Target, a Bola-like protein from Malassezia: MRVPAILFRAPLVRAPARAFSTSMHVRTEAVTAEEKQGRIISILKAKFAPTDLQVEDISGGCGAFFAIMLTSHAFQGKSTIQAHRMVNKEIKDVIDDIHGLQLKTAAAPE

Starting minibinder: SDEDDEEDDEELRDYIDYLENLLHDLKKLIREARRSPGGGSEEARRRIRILLRQYRLMKEQYDELKPEFREKLARKKRRKQ

The binder's first helix meets target I81, H84 and R85 and reaches target F65. Its second runs from target E56, I58 and S59, across the strand carrying Q102 and L103, to S79 and T80. Every structure and outcome here is computed, with nothing measured in a lab. Each mutant makes substitutions in the parent, the best binder so far.

## Mutant 1

Problem: Do Y15->E, L57->F and E60->L strengthen the binder's hold?

Solution: No, predicted binding gets far weaker. The parent's Y15 packs against and hydrogen-bonds to target H84, while its L57 meets target Q102. Losing the tyrosine ring may matter, but no reliable pose emerges to confirm this.

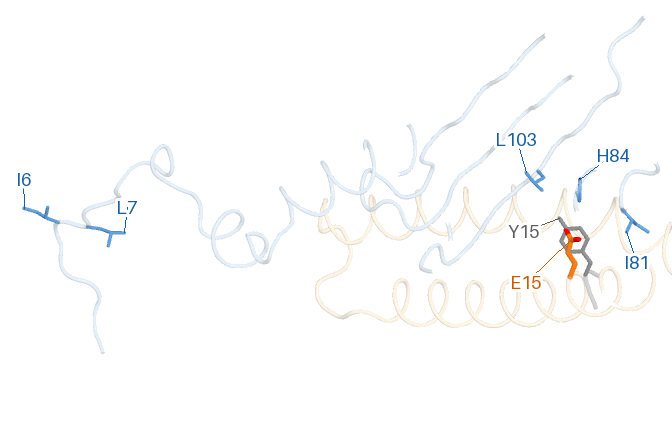
Y15->E with target I81, H84 and L103, showing the old side chain in gray, the new in orange and the target in blue. Dashes in these pictures mark polar contacts in a single prediction; the text goes by what most predictions agree on, which may be fewer bonds.

## Mutant 2

Problem: Do E10->W, D14->W and Q54->Y enhance affinity over the parent?

Solution: No, predicted affinity is greatly diminished, and the placement is uncertain. Only binder Q54 has contacts to lose, with target I58 and F65; tyrosine may be too bulky there.

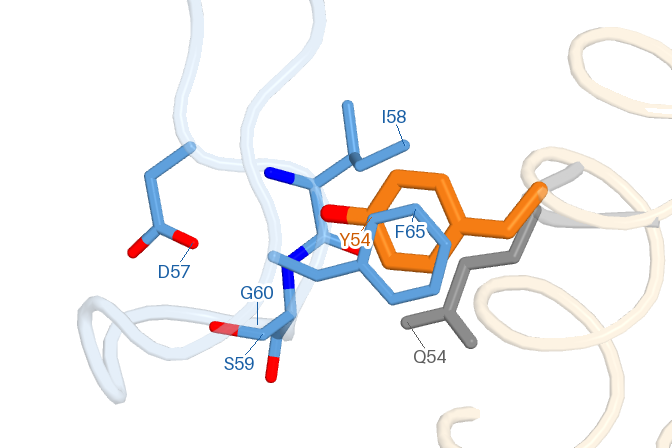
Q54->Y overlaid on the parent's pose, near target I58, S59 and F65.

## Mutant 3

Problem: What do D14->E, D25->Y and L65->S do to the interaction?

Solution: They loosen the modelled interaction sharply, leaving no dependable pose. Of these, only binder L65 touches the target, at T80 and H84, and serine is probably too small to substitute.

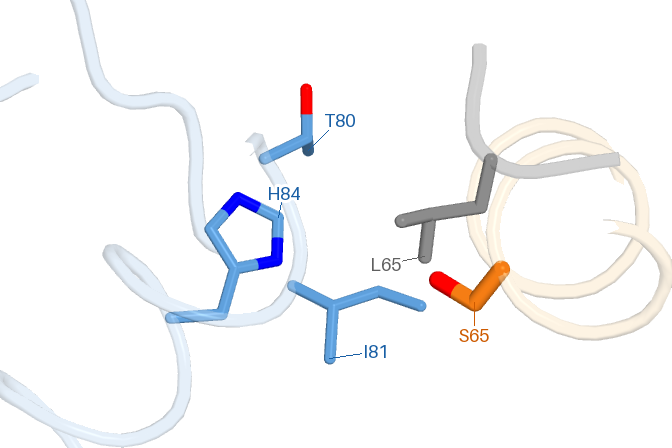
L65->S beside target T80, I81 and H84.

## Mutant 4

Problem: With E10->W, Y15->L, Q61->I and E68->A, is the complex more or less stable?

Solution: Far less stable, in a prediction that cannot settle the binder's position. The new side chains at 15, 61 and 68 cannot make the parent's hydrogen bonds to target H84, L103 and S79 through I81, a plausible cause.

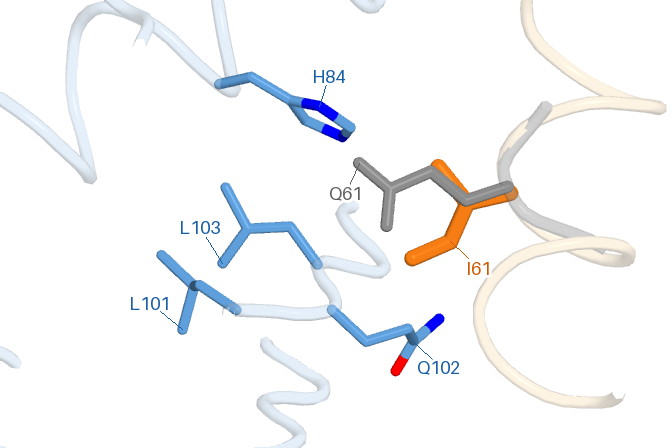
Q61->I overlaid on the parent's pose, near target H84, Q102 and L103.

## Mutant 5

Problem: How do L12->M, L57->F, Q61->N and E64->K look for binding?

Solution: Poor; predicted binding deteriorates badly, with no trustworthy pose. Asparagine may be too short to reach the target's L103 backbone as glutamine does, though any of the four could contribute.

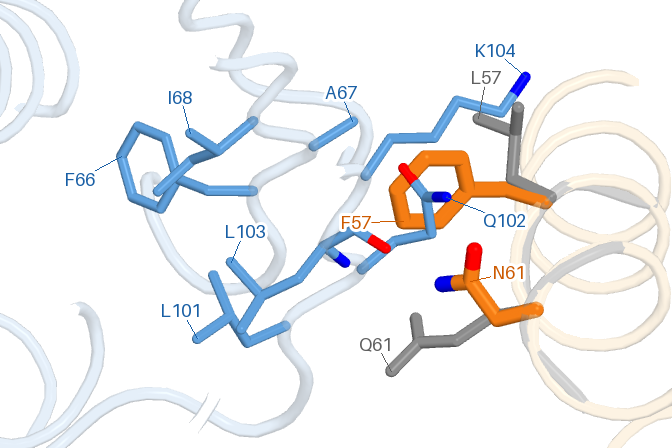
Q61->N and L57->F overlaid on the parent's pose, near target Q102 and L103.

## Mutant 6

Problem: Do L12->D and K72->I strengthen binding?

Solution: Yes, predicted binding strengthens, and this becomes the parent. Binder D12 keeps leucine's contact with target I81 and adds a salt bridge to R85, while binder I72 only grazes target S79. A polar group probably suits the arginine, although neither substitution is tested alone.

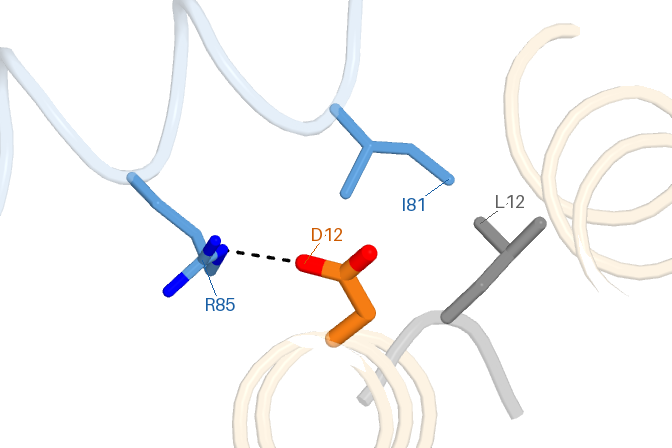
L12->D beside target I81 and R85.

## Mutant 7

Problem: Does the E64->R, L65->M mutant show enhanced affinity?

Solution: No, computed affinity falls steeply. Methionine keeps leucine's contacts and arginine makes no lasting ones, but binder Y15 and Q54 lose their hydrogen bonds to target H84 and I58. The damage may be indirect.

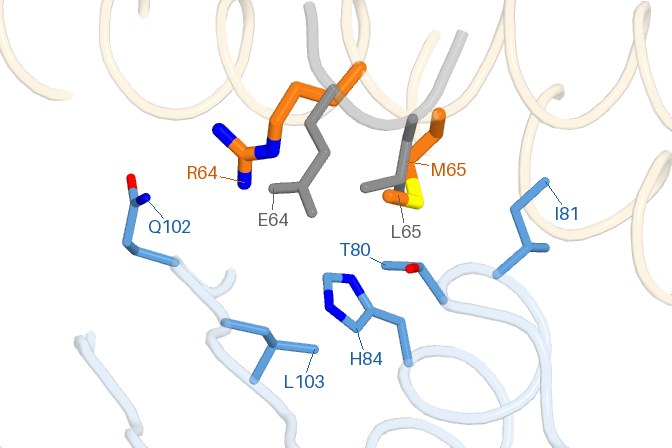
L65->M and E64->R near target T80, I81 and H84.

## Mutant 8

Problem: What do D12->F, L26->V, R53->V and I72->N do to the interaction?

Solution: They loosen the predicted interaction greatly. Salt bridges to target R85 and E56 disappear, as do binder L26's contact with target F65 and binder Q54's with target I58. These losses probably add up.

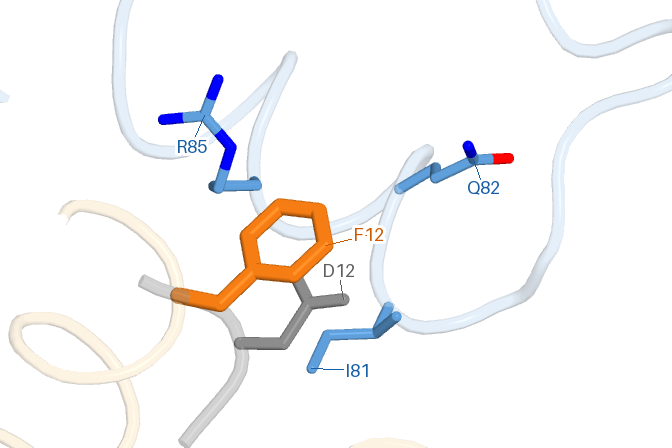
D12->F beside target I81, Q82 and R85.

## Mutant 9

Problem: Do Q61->K and E68->G make the complex more or less stable?

Solution: The modelled complex is much less stable, and its geometry is unreliable. The replaced residues hydrogen-bond to the target backbone at L103 and T80, roles that charged lysine and tiny glycine probably fill poorly.

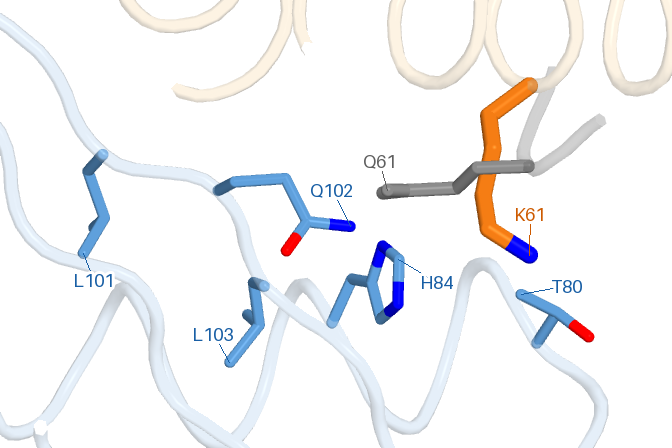
Q61->K near target H84, Q102 and L103.

## Mutant 10

Problem: How do D8->W, I50->T and Q61->S look for binding?

Solution: Poor; predicted binding deteriorates. Threonine still touches target S59, and serine still bonds to the target's L103 backbone. Losing binder D8's salt bridge to target R85, or binder Q61's packing against target H84, may explain the decline.

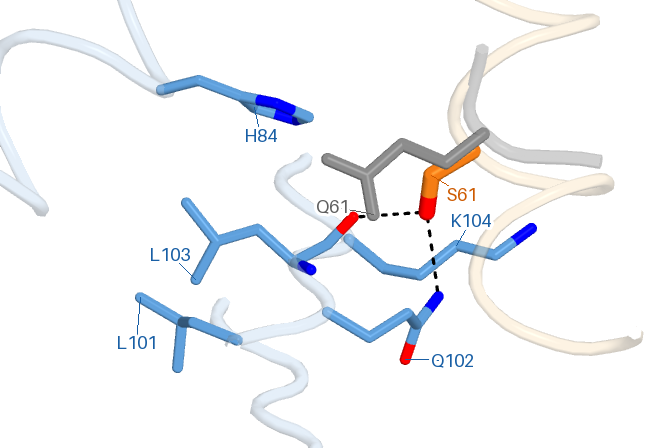
Q61->S near target H84, Q102 and L103.

## Mutant 11

Problem: Do Y18->A, R53->H, M58->V and Q61->L strengthen the hold?

Solution: No, predicted binding is far weaker, with no convincing pose. Likely costs include the salt bridge to target E56, backbone hydrogen bonds at target L101 and L103, and methionine's reach to target F65.

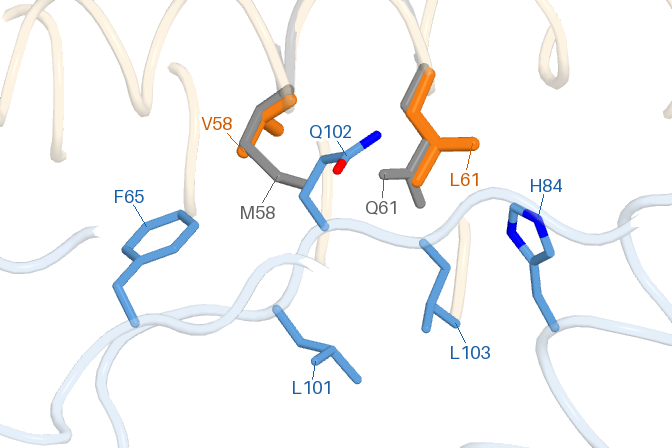
Q61->L and M58->V overlaid on the parent's pose, near target F65, H84 and L103.

## Mutant 12

Problem: Do D12->S and L22->V enhance affinity?

Solution: No, predicted affinity is comparable, so the parent stays. Serine only brushes target I81 and R85, while valine still meets target F65. The salt bridge from binder position 12 seems dispensable.

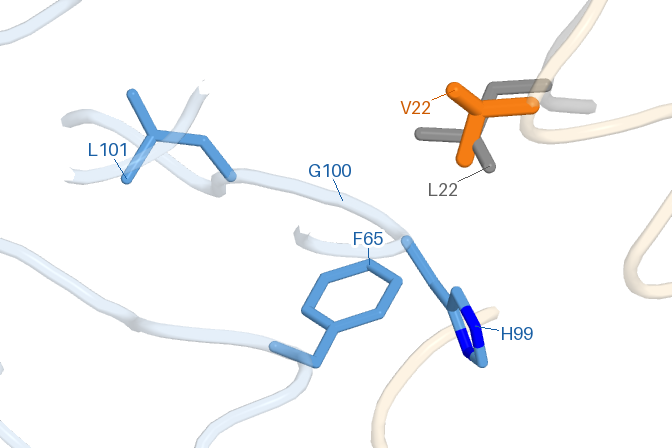
L22->V near target F65 and G100.

## Mutant 13

Problem: What do E11->K, D12->S, D25->Y and R75->A do to the interaction?

Solution: They tighten the predicted interaction, and all four carry forward. Binder S12 hydrogen-bonds to target R85, and binder I16 gains contact with target I81. Lysine gives up glutamate's salt bridge to target R85, and the other two make no stable contact, so the gain is only partly explained.

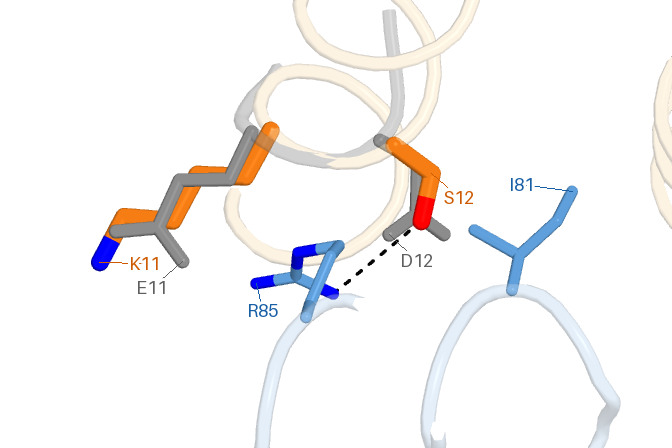
D12->S and E11->K beside target I81 and R85.

## Mutant 14

Problem: With K11->R, Y15->K, Q54->I and Q61->F, is the complex more or less stable?

Solution: Predicted stability drops greatly, and the pose is unresolved. Isoleucine and phenylalanine cannot replace the glutamines' hydrogen bonds to the target backbone, and binder K15 may repel target R85.

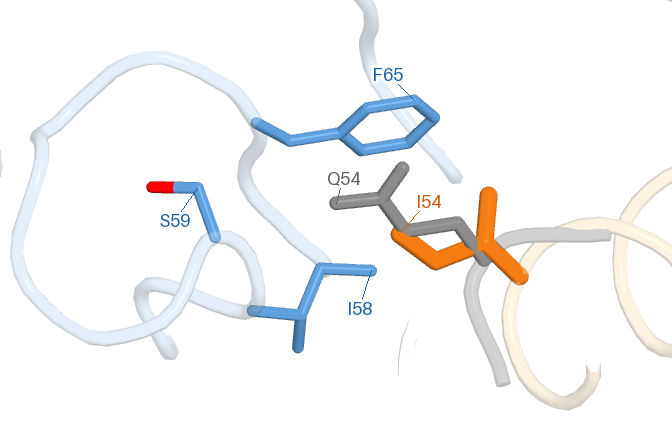
Q54->I overlaid on the parent's pose, near target I58, S59 and F65.

## Mutant 15

Problem: How do L22->I, Q54->I, L65->S and E68->D look for binding?

Solution: Poor; computed binding deteriorates severely. Binder I54 keeps its packing but loses the hydrogen bond to target I58. Binder S65 and D68 both lose target T80, probably because they are too short.

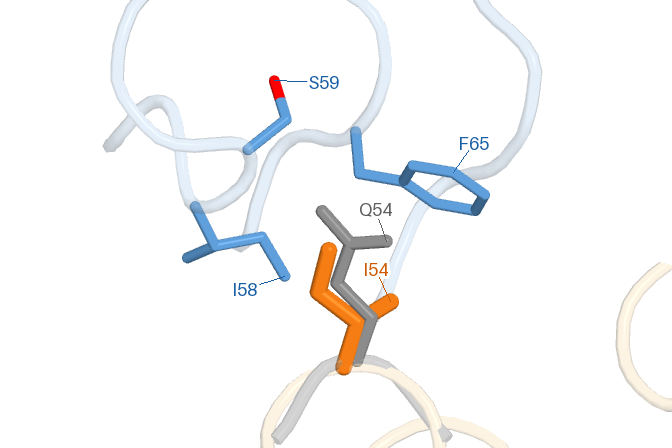
Q54->I near target I58, S59 and F65, with the parent overlaid on the new pose.

## Mutant 16

Problem: Do D4->A, E10->R and D17->R strengthen binding?

Solution: Yes, predicted binding strengthens, making this the parent. None of the three steadily touches the target. Elsewhere, binder D8 gains a hydrogen bond to target R85, while binder Y15 gains target N88 but loses its hydrogen bond to target H84. These mixed changes offer no clear explanation; reducing the helix's crowded negative charge may help.

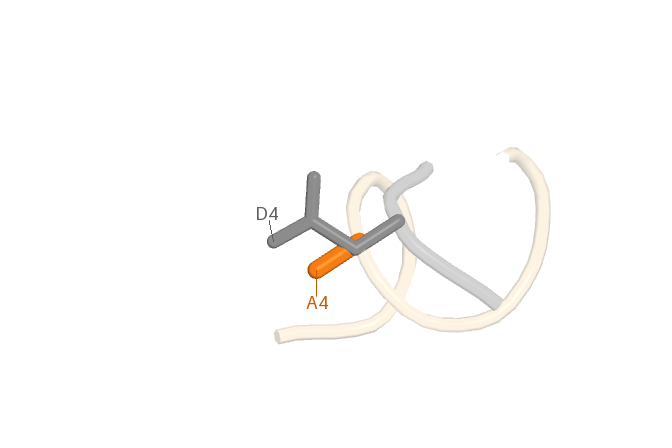
D4->A, with no target residue close enough to draw.

## Mutant 17

Problem: Do G40->D, Q54->D and E60->R enhance affinity?

Solution: No, predicted affinity is diminished. Binder D54 hydrogen-bonds to target H99 instead of the I58 backbone, and the pose shifts, losing contacts at target S59 and G60. Aspartate seems less suited to holding this loop.

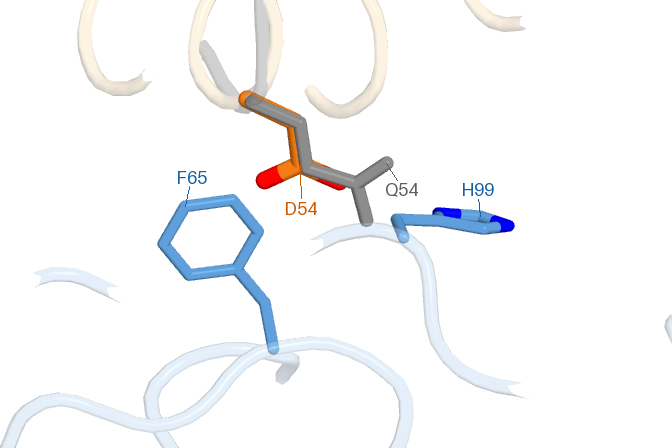
Q54->D near target F65 and H99, with the parent overlaid on the new pose.

## Mutant 18

Problem: What do L57->Q and E68->H do to the interaction?

Solution: They loosen the modelled interaction greatly. Glutamine retains contact with target Q102, but histidine loses glutamate's hydrogen bonds to target T80 and I81. Exposed backbone amides at a helix's start favor a carboxylate, making E68->H the likelier cause.

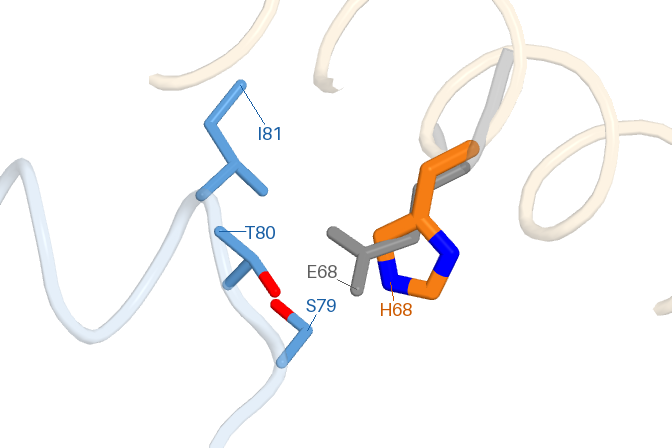
E68->H beside target S79, T80 and I81.

## What the target wants

The best design is mutant 16, predicted to bind far better than the start: SDEADEEDDRKSRDYIRYLENLLHYLKKLIREARRSPGGGSEEARRRIRILLRQYRLMKEQYDELKPEFREILAAKKRRKQ

It carries D4->A, E10->R, E11->K, L12->S, D17->R, D25->Y, K72->I and R75->A.

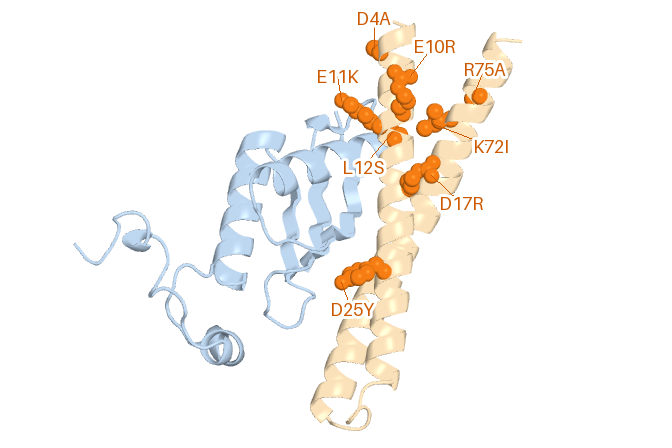
The final complex, with the target pale blue, the binder pale orange and substituted side chains as orange spheres.

Because substitutions always come in groups, individual preferences are inferences. The predictions favor long polar side chains that hydrogen-bond to the target backbone: binder Q54, Q61 and E68 reach target I58, L103 and the T80–I81 pair, respectively. Around them, they favor hydrophobic packing, with binder L22, L26 and M58 on target F65, and binder L65 and the Y15 ring against target H84.

At the edges, the predictions favor acidic D8 and a small polar residue at binder position 12 facing target R85, and basic binder R53 opposite target E56. They disfavor giving up the salt bridges from binder D8 and R53, and replacing binder Y15, Q54, Q61, L65 or E68, even with similar side chains.